# Side-chain substitutions in a minibinder against an HPt domain-containing protein

The binder covered a mostly helical surface of its target, an HPt domain-containing protein, where aromatic and aliphatic side chains lay alongside acidic and other polar groups. No binding was measured, and all structures and outcomes described here were computed.

Target sequence: MFNNQDMIKEFIALYRTQTPIDFKKIEIAVIEQQFQKICDAAHHIKPTMEYIGASHIKDALQEMEMLAQENKEFSIIQNEFETLKSHFTELFMELEQYETSL

Starting binder, 86 residues: GNASKKEIKDALLKLIKAMKKEDIKGNLSSDHKYAYAGFLQIYASDMSMKRMVRLIKMALEQIKDYDDKEVKEAAKEAKKLVKKAQ

In silico complex, binder last:
């Protein structure tokens, strides 16, 4: 029987599989200092944070996207990336804890 | 609004089932997988009608280019219902 708990398990598994991959793309783009890649990678993951109500992370992704679009100094982009990294580290731990509680 | 949360969720269930078949086949891109995850969360969660409509519209945009008959038909039904919910 398809039920709500099965759906919850499935979307958590999808997020745990995909979000580390997408975060790594942002990290690589920042390391390589490629404005367009940063913009595209941040834009790609932004809606997924809306679905789970992670507005904090969505806002950080929006800021990364905007800084890259405006060709801001990479020191500024790096500072914002450290904020984003902290948010994703917390997200990964929360998803793991939630999955073990199911 | 003229559409109920139950009517919208019934349409989402059809869409979820269609997309699950495509995921098992390995046909979903990462954007399509994220939209699919979004539909799962929207279906399984308790949220306001306003938030439900907004998130469904966002997820439907992510699959607008997906070429599968069953997915397209279920997405069209869901889109029609969320328009009526305003």
């Amino acid at each position: 029987m398809f039920n709500n708990q099965d759906m919850i398990k499935e979307f958590i598994a999808l997020y745990r599989t995909q979000t580390p991959i997408d975060f790594k793309k942002i990290e690589i783009a920042v390391i390589e200092q490629q404005f367009q890649k940063i913009c595209d990678a941040a834009h790609h993951i932004k809606p997924t944070m809306e679905y789970i109500g992670a507005s904090h992370i969505k806002d950080a992704l929006q800021e990364m996207e905007m800084l890259a679009q405006e060709n801001k100094e990479f020191s500024i982009i790096q500072n914002e990336f450290e904020t984003l990294k902290s948010h994703f580290t917390e997200l990964f731990m929360e998803l793991e804890q939630y999955e073990t509680s199911l | 609004g003229n559409a109920s949360k139950k009517e919208i969720k019934d349409a989402l269930l059809k869409l979820i089932k269609a997309m699950k078949k495509e995921d098992i086949k390995g046909n979903l891109s990462s954007d399509h997988k994220y939209a699919y995850a979004g539909f799962l969360q929207i279906y399984a969660s308790d949220m306001s009608m306003k938030r439900m409509v907004r998130l469904i519209k966002m997820a439907l945009e992510q699959i607008k280019d997906y070429d599968d008959k069953e997915v397209k038909e279920a997405a069209k039904e869901a889109k029609k219902l969320v328009k009526k919910a305003q």

Binder helix 1 lay near the target's N-terminus, helix 2 crossed target Phe11, Leu14 and Tyr15, and helix 3 met target Glu50 and Tyr51. Each trial modified the best design so far, called the incumbent, and was compared with it. All substitutions were in the binder.

## 1. M58N

M58N raised the predicted affinity relative to the starting design. Met58, in helix 3, had rested against target Pro47, Glu50 and Tyr51, whereas asparagine only grazed the last two. Binder Gln62 also lost its packing on target Pro47, while binder Lys20 and Lys33 gained packing on target Glu10 and Leu14, respectively. This exchange of contacts did not clearly explain the gain. M58N was carried forward.

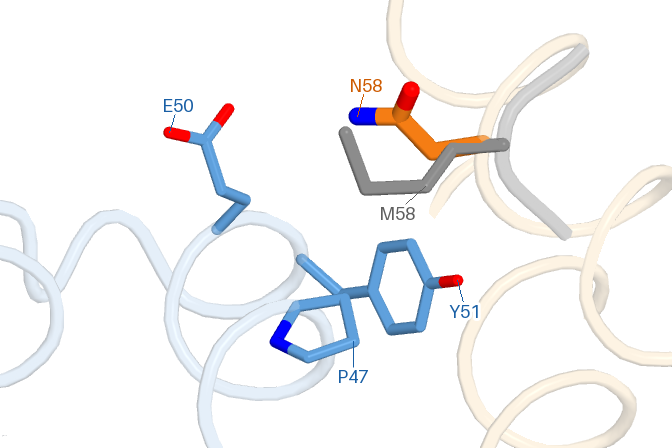
M58N, with the old side chain in gray, the new one in orange, and target Pro47, Glu50 and Tyr51 in blue. Each close-up shows one of several predicted models, with close polar atoms joined by dashes; the description keeps to bonds found in a majority of the models.

## 2. L13F

The L13F variant was predicted to bind about as tightly as the incumbent. In helix 1, phenylalanine packed against target Met7, which leucine had scarcely reached, but binder Lys33 lost contact with target Leu14. The two changes may have offset each other, and Leu13 was retained.

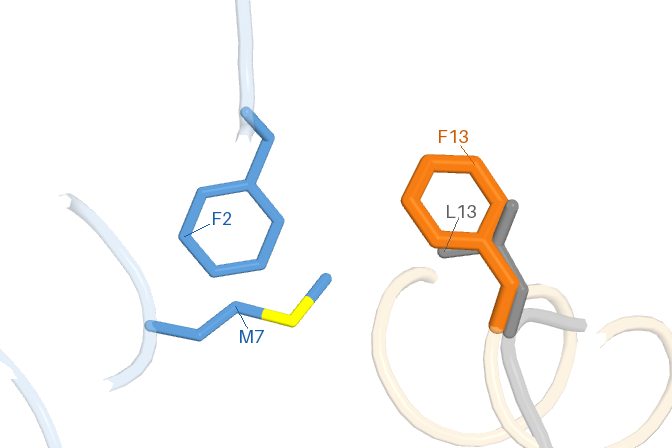
L13F beside target Phe2 and Met7.

## 3. S30T

S30T was a regression from the incumbent in modelled binding. Ser30, in helix 2, had formed a hydrogen bond to target His44. Threonine lost that bond and only brushed target Gln18 and Asp22, and binder Lys33 came away from target Leu14. Threonine also carries a hydroxyl, so its extra methyl group may have disfavored the orientation needed to reach the histidine. Ser30 stayed.

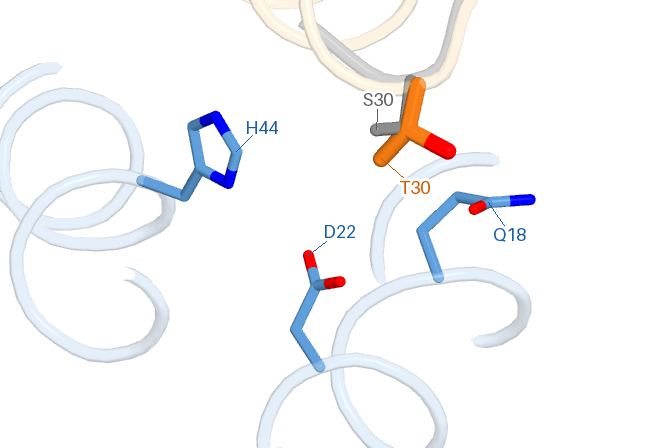
S30T with target Gln18, Asp22 and His44.

## 4. A35M

For predicted binding, A35M was strongly detrimental. Ala35, in helix 2, had made only marginal contact with target Tyr51. With methionine, the binder could not be placed reliably on the target, so no new contacts could be read. A plausible cause was a lack of room for the longer side chain. The incumbent stood.

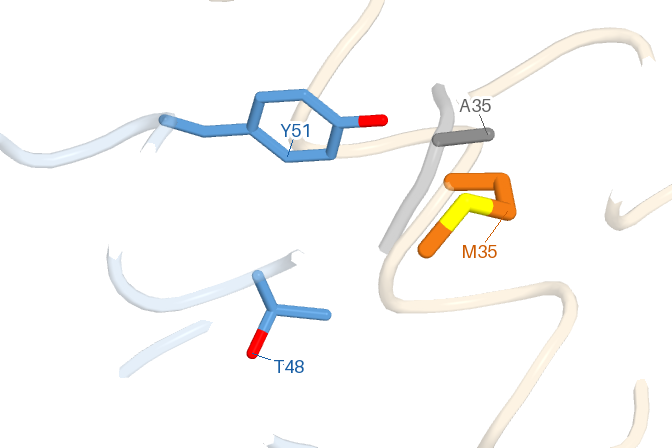
A35M near target Thr48 and Tyr51.

## 5. Y36F

The computed verdict on Y36F was an impaired binder. Tyr36, in helix 2, had packed against target Glu10 and Leu14 and formed a hydrogen bond to that glutamate. Phenylalanine preserved the packing but lacked the hydroxyl, suggesting that the bond to the acidic side chain was useful. Tyr36 was kept.

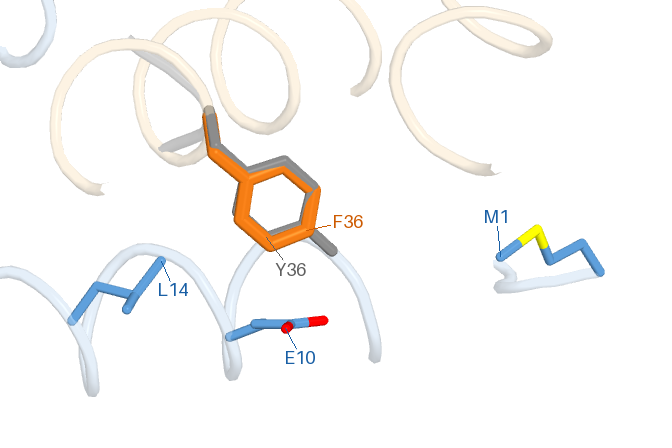
Y36F with target Met1, Glu10 and Leu14.

## 6. A37E

The A37E substitution severely compromised predicted affinity. Ala37, in helix 2, had nestled against target Phe11, Leu14 and Tyr15, and the glutamate variant gave no dependable binding arrangement. Fitting a larger, charged group among these nonpolar surfaces probably meant both crowding and the cost of stripping away its water. The substitution was discarded.

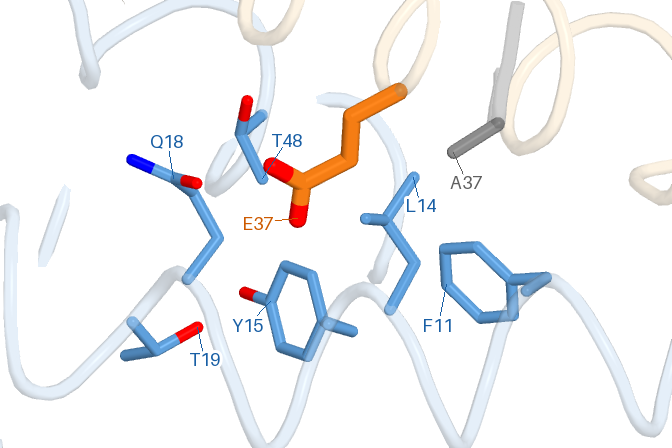
A37E among target Phe11, Leu14, Tyr15 and neighboring residues.

## 7. A35F

Relative to the incumbent, A35F greatly lowered the computed affinity. Alanine had only skimmed target Tyr51, and with phenylalanine the geometry of the complex became uncertain. Together with A35M, this suggested that the position had no space for hydrophobic bulk, whether flexible or aromatic. Ala35 remained.

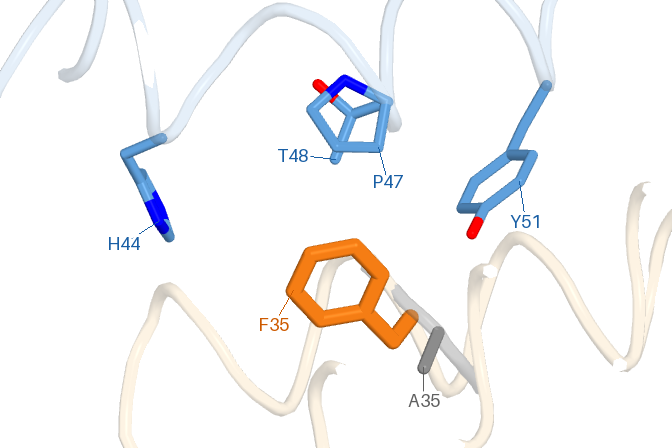
A35F with target His44, Pro47, Thr48 and Tyr51.

## 8. I16L

The I16L variant was expected to bind less tightly than the incumbent. Ile16, in helix 1, had packed against target Met7, which leucine hardly reached. Binder Lys20 and Ala44 lost packing on target Glu10 and Ile8, respectively, although binder Leu13 gained it on target Phe2 and binder Asn58 on target Tyr51. Because leucine and isoleucine are isomers, side-chain shape was the likely cause. Ile16 was retained.

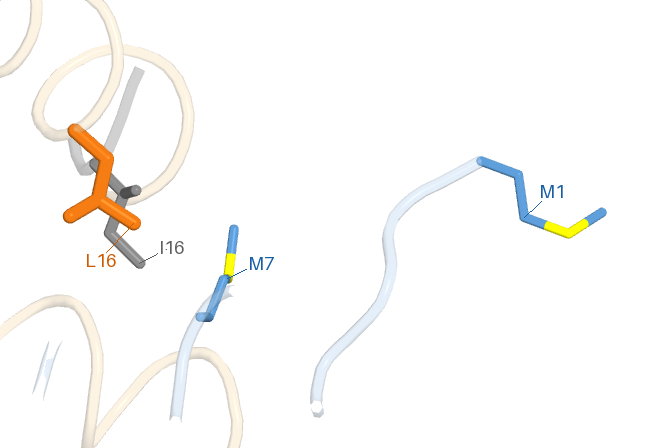
I16L beside target Met1 and Met7.

## 9. L55A

L55A was a step back from the incumbent in predicted binding. Leu55, in helix 3, had lain against target Glu50 and Tyr51, whereas alanine held no consistent contact. Binder Arg51 also lost its hydrogen bond to the backbone of target Glu50, and binder Lys33 left target Leu14. Leucine's bulk probably helped seat helix 3, and the incumbent was kept.

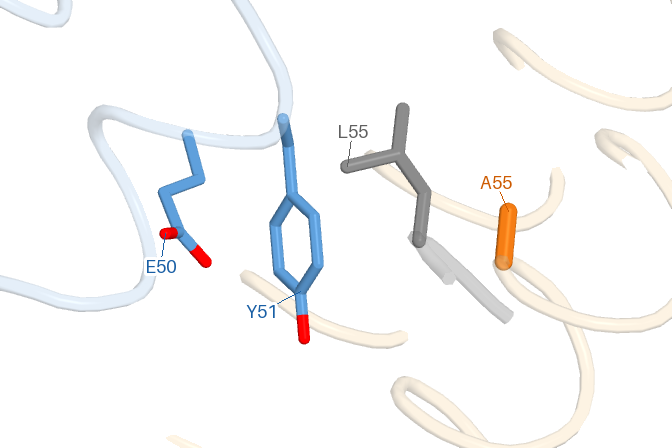
L55A with target Glu50 and Tyr51.

## 10. A37K

For modelled binding, A37K was highly detrimental. Alanine's fit against target Phe11, Leu14 and Tyr15 gave way to a complex with no reliable placement. Since glutamate had fared similarly, the problem appeared to be size or the burial of charge, regardless of its sign. Ala37 stayed.

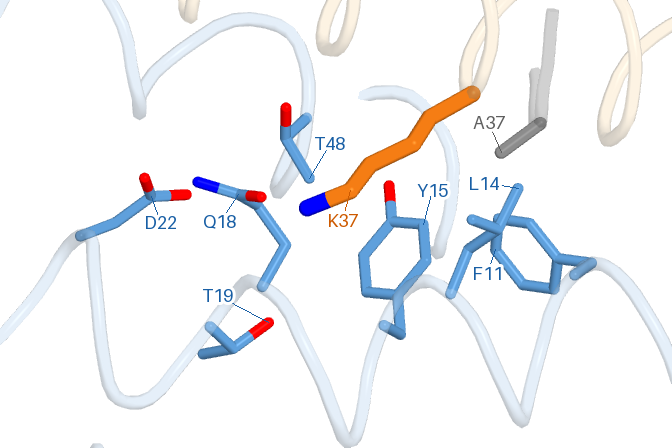
A37K among target Phe11, Leu14, Tyr15 and neighboring residues.

## 11. I16F and K33Y

The variant combining I16F and K33Y was predicted to be a greatly impaired binder. Binder Ile16 had contacted target Met7, and binder Lys33 had contacted target Leu14. With aromatic rings at both positions, the interface was too uncertain to interpret. Crowding was possible, but the loss could not be assigned to either substitution. Neither was carried forward.

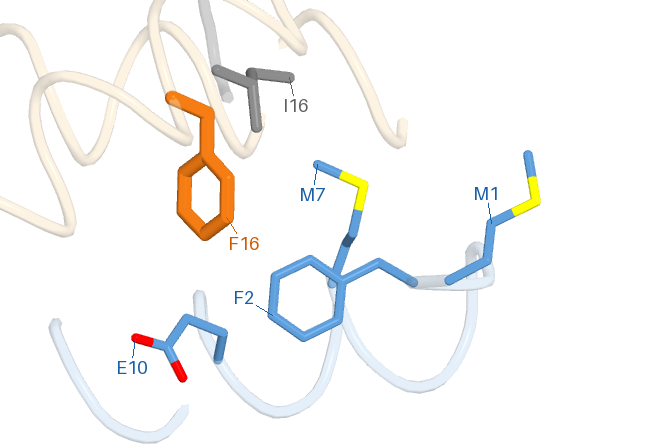
I16F with target Met1, Phe2, Met7 and Glu10.

## 12. Q41I

The Q41I substitution greatly boosted predicted affinity. In the incumbent, Gln41 of helix 2 had packed against target Phe11. Isoleucine engaged both Phe11 and Tyr51 of the target, and binder Asn58 also gained packing on that tyrosine. A branched hydrocarbon probably suited the space between the two aromatic rings better than a polar amide did. This variant became the incumbent.

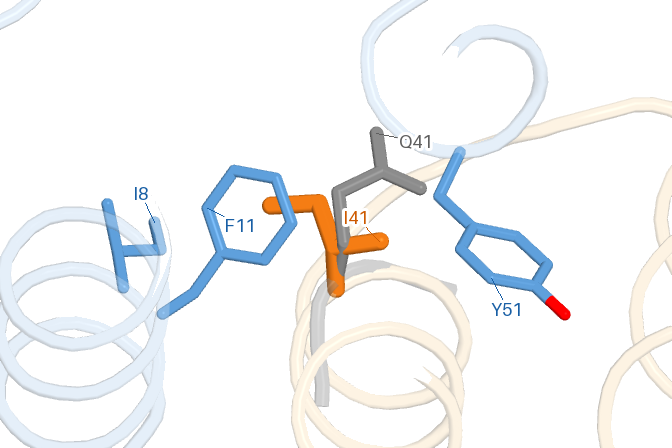
Q41I with target Ile8, Phe11 and Tyr51.

## 13. K57E

K57E neither raised nor lowered the computed affinity appreciably. Neither lysine nor glutamate at this helix 3 position made a lasting contact with the target, which probably explained why the charge reversal was tolerated. Lys57 was retained.

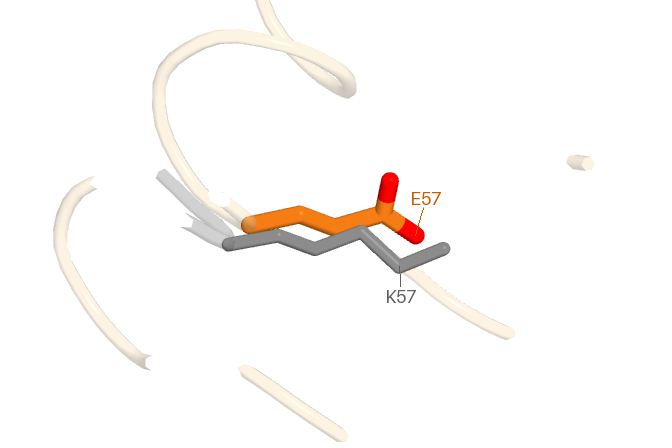
K57E, with no target residue close enough to be drawn.

## 14. R54Y

The R54Y variant was modelled as binding about as tightly as the incumbent. Arg54, in helix 3, had formed a salt bridge with target Glu50, and tyrosine packed against that residue instead. Binder Lys33 lost packing on target Gln18. The ring contact may have compensated for the ion pair, or the ion pair may have contributed little. Arg54 stayed.

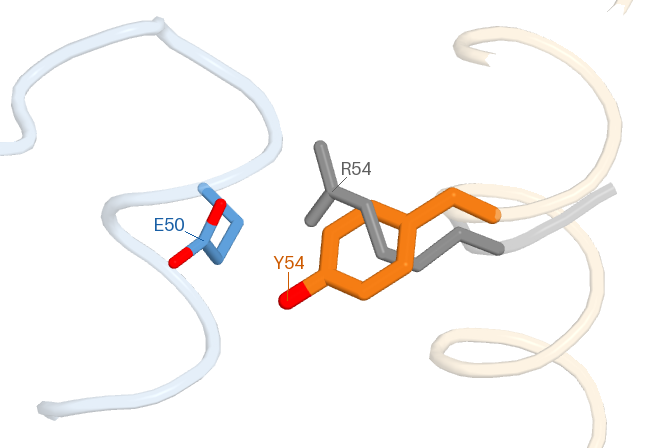
R54Y beside target Glu50.

## 15. Y34F

Y34F was a large regression from the incumbent in predicted binding. Phenylalanine kept the packing of this helix 2 position against target Tyr15, Gln18, Thr19, Asp22 and Thr48. It lost the hydrogen bonds to target Asp22 and to the backbone of target Gln18 and Thr19. The hydroxyl thus appeared to be an anchor, whose removal may have left covered polar groups without a partner. Tyr34 was kept.

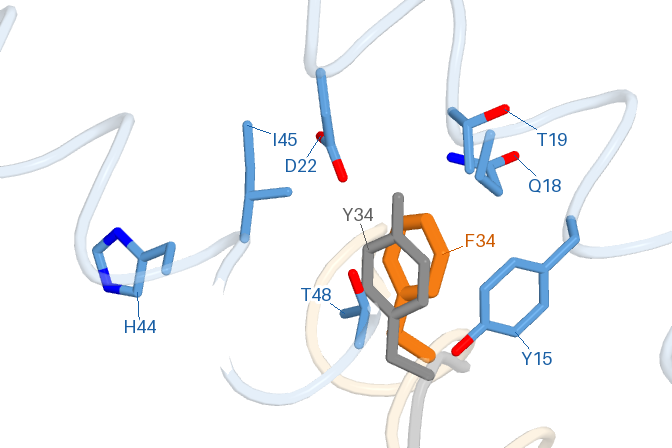
Y34F among target Tyr15, Gln18, Thr19, Asp22, Thr48 and neighboring residues.

## 16. D23F and Y43K

For predicted binding, D23F and Y43K together were beneficial. Asp23, in helix 1, had placed a negative charge near target Glu10, whereas phenylalanine packed against target Leu14. In helix 2, Lys43 preserved tyrosine's contact with target Met7 and added a hydrogen bond to target Asn4. Binder Leu40 gained packing on target Phe2, while binder Ile16, Lys17 and Lys20 lost theirs on target Met7, Phe2 and Glu10, respectively. Relief of charge repulsion, new nonpolar contact and the added hydrogen bond could each have helped, but neither substitution was tested alone. Both were adopted.

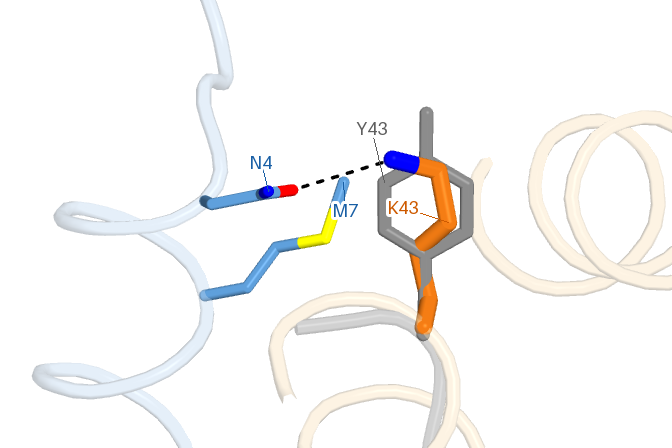
Y43K with target Asn4 and Met7.

## The resulting design and the target's preferences

The best design carried D23F, Q41I, Y43K and M58N. Its predicted binding was far better than that of the starting design, and its interface was modelled with confidence.

Final sequence: GNASKKEIKDALLKLIKAMKKEFIKGNLSSDHKYAYAGFLIIKASDMSMKRMVRLIKNALEQIKDYDDKEVKEAAKEAKKLVKKAQ

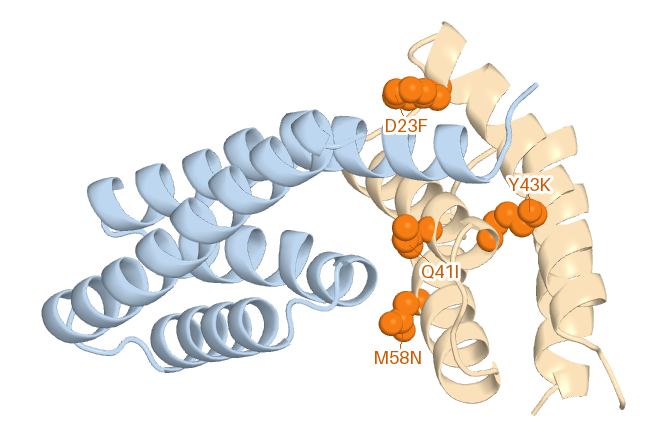
The final complex, with the target in pale blue, the binder in pale orange and the side chains that differ from the start as orange spheres.

The predictions favored an interface carried by binder helix 2, with closely fitting nonpolar side chains at its center. Ile41 bridged target Phe11 and Tyr51, and the small Ala37 sat against target Phe11, Leu14 and Tyr15. Around this center they favored well-placed hydroxyls: above all binder Tyr34, bonded to target Asp22 and the nearby backbone, then binder Tyr36 to target Glu10 and binder Ser30 to target His44.

Elsewhere on the binder, the predictions preferred isoleucine to leucine at position 16, leucine to alanine at 55, asparagine to methionine at 58, and Phe23 with Lys43 as a pair. Positions 13, 54 and 57 each tolerated the one alternative tried. The changes they most strongly disfavored were added bulk at position 35, a long charged side chain at 37, aromatic rings at 16 and 33 together, and removal of the Tyr34 hydroxyl.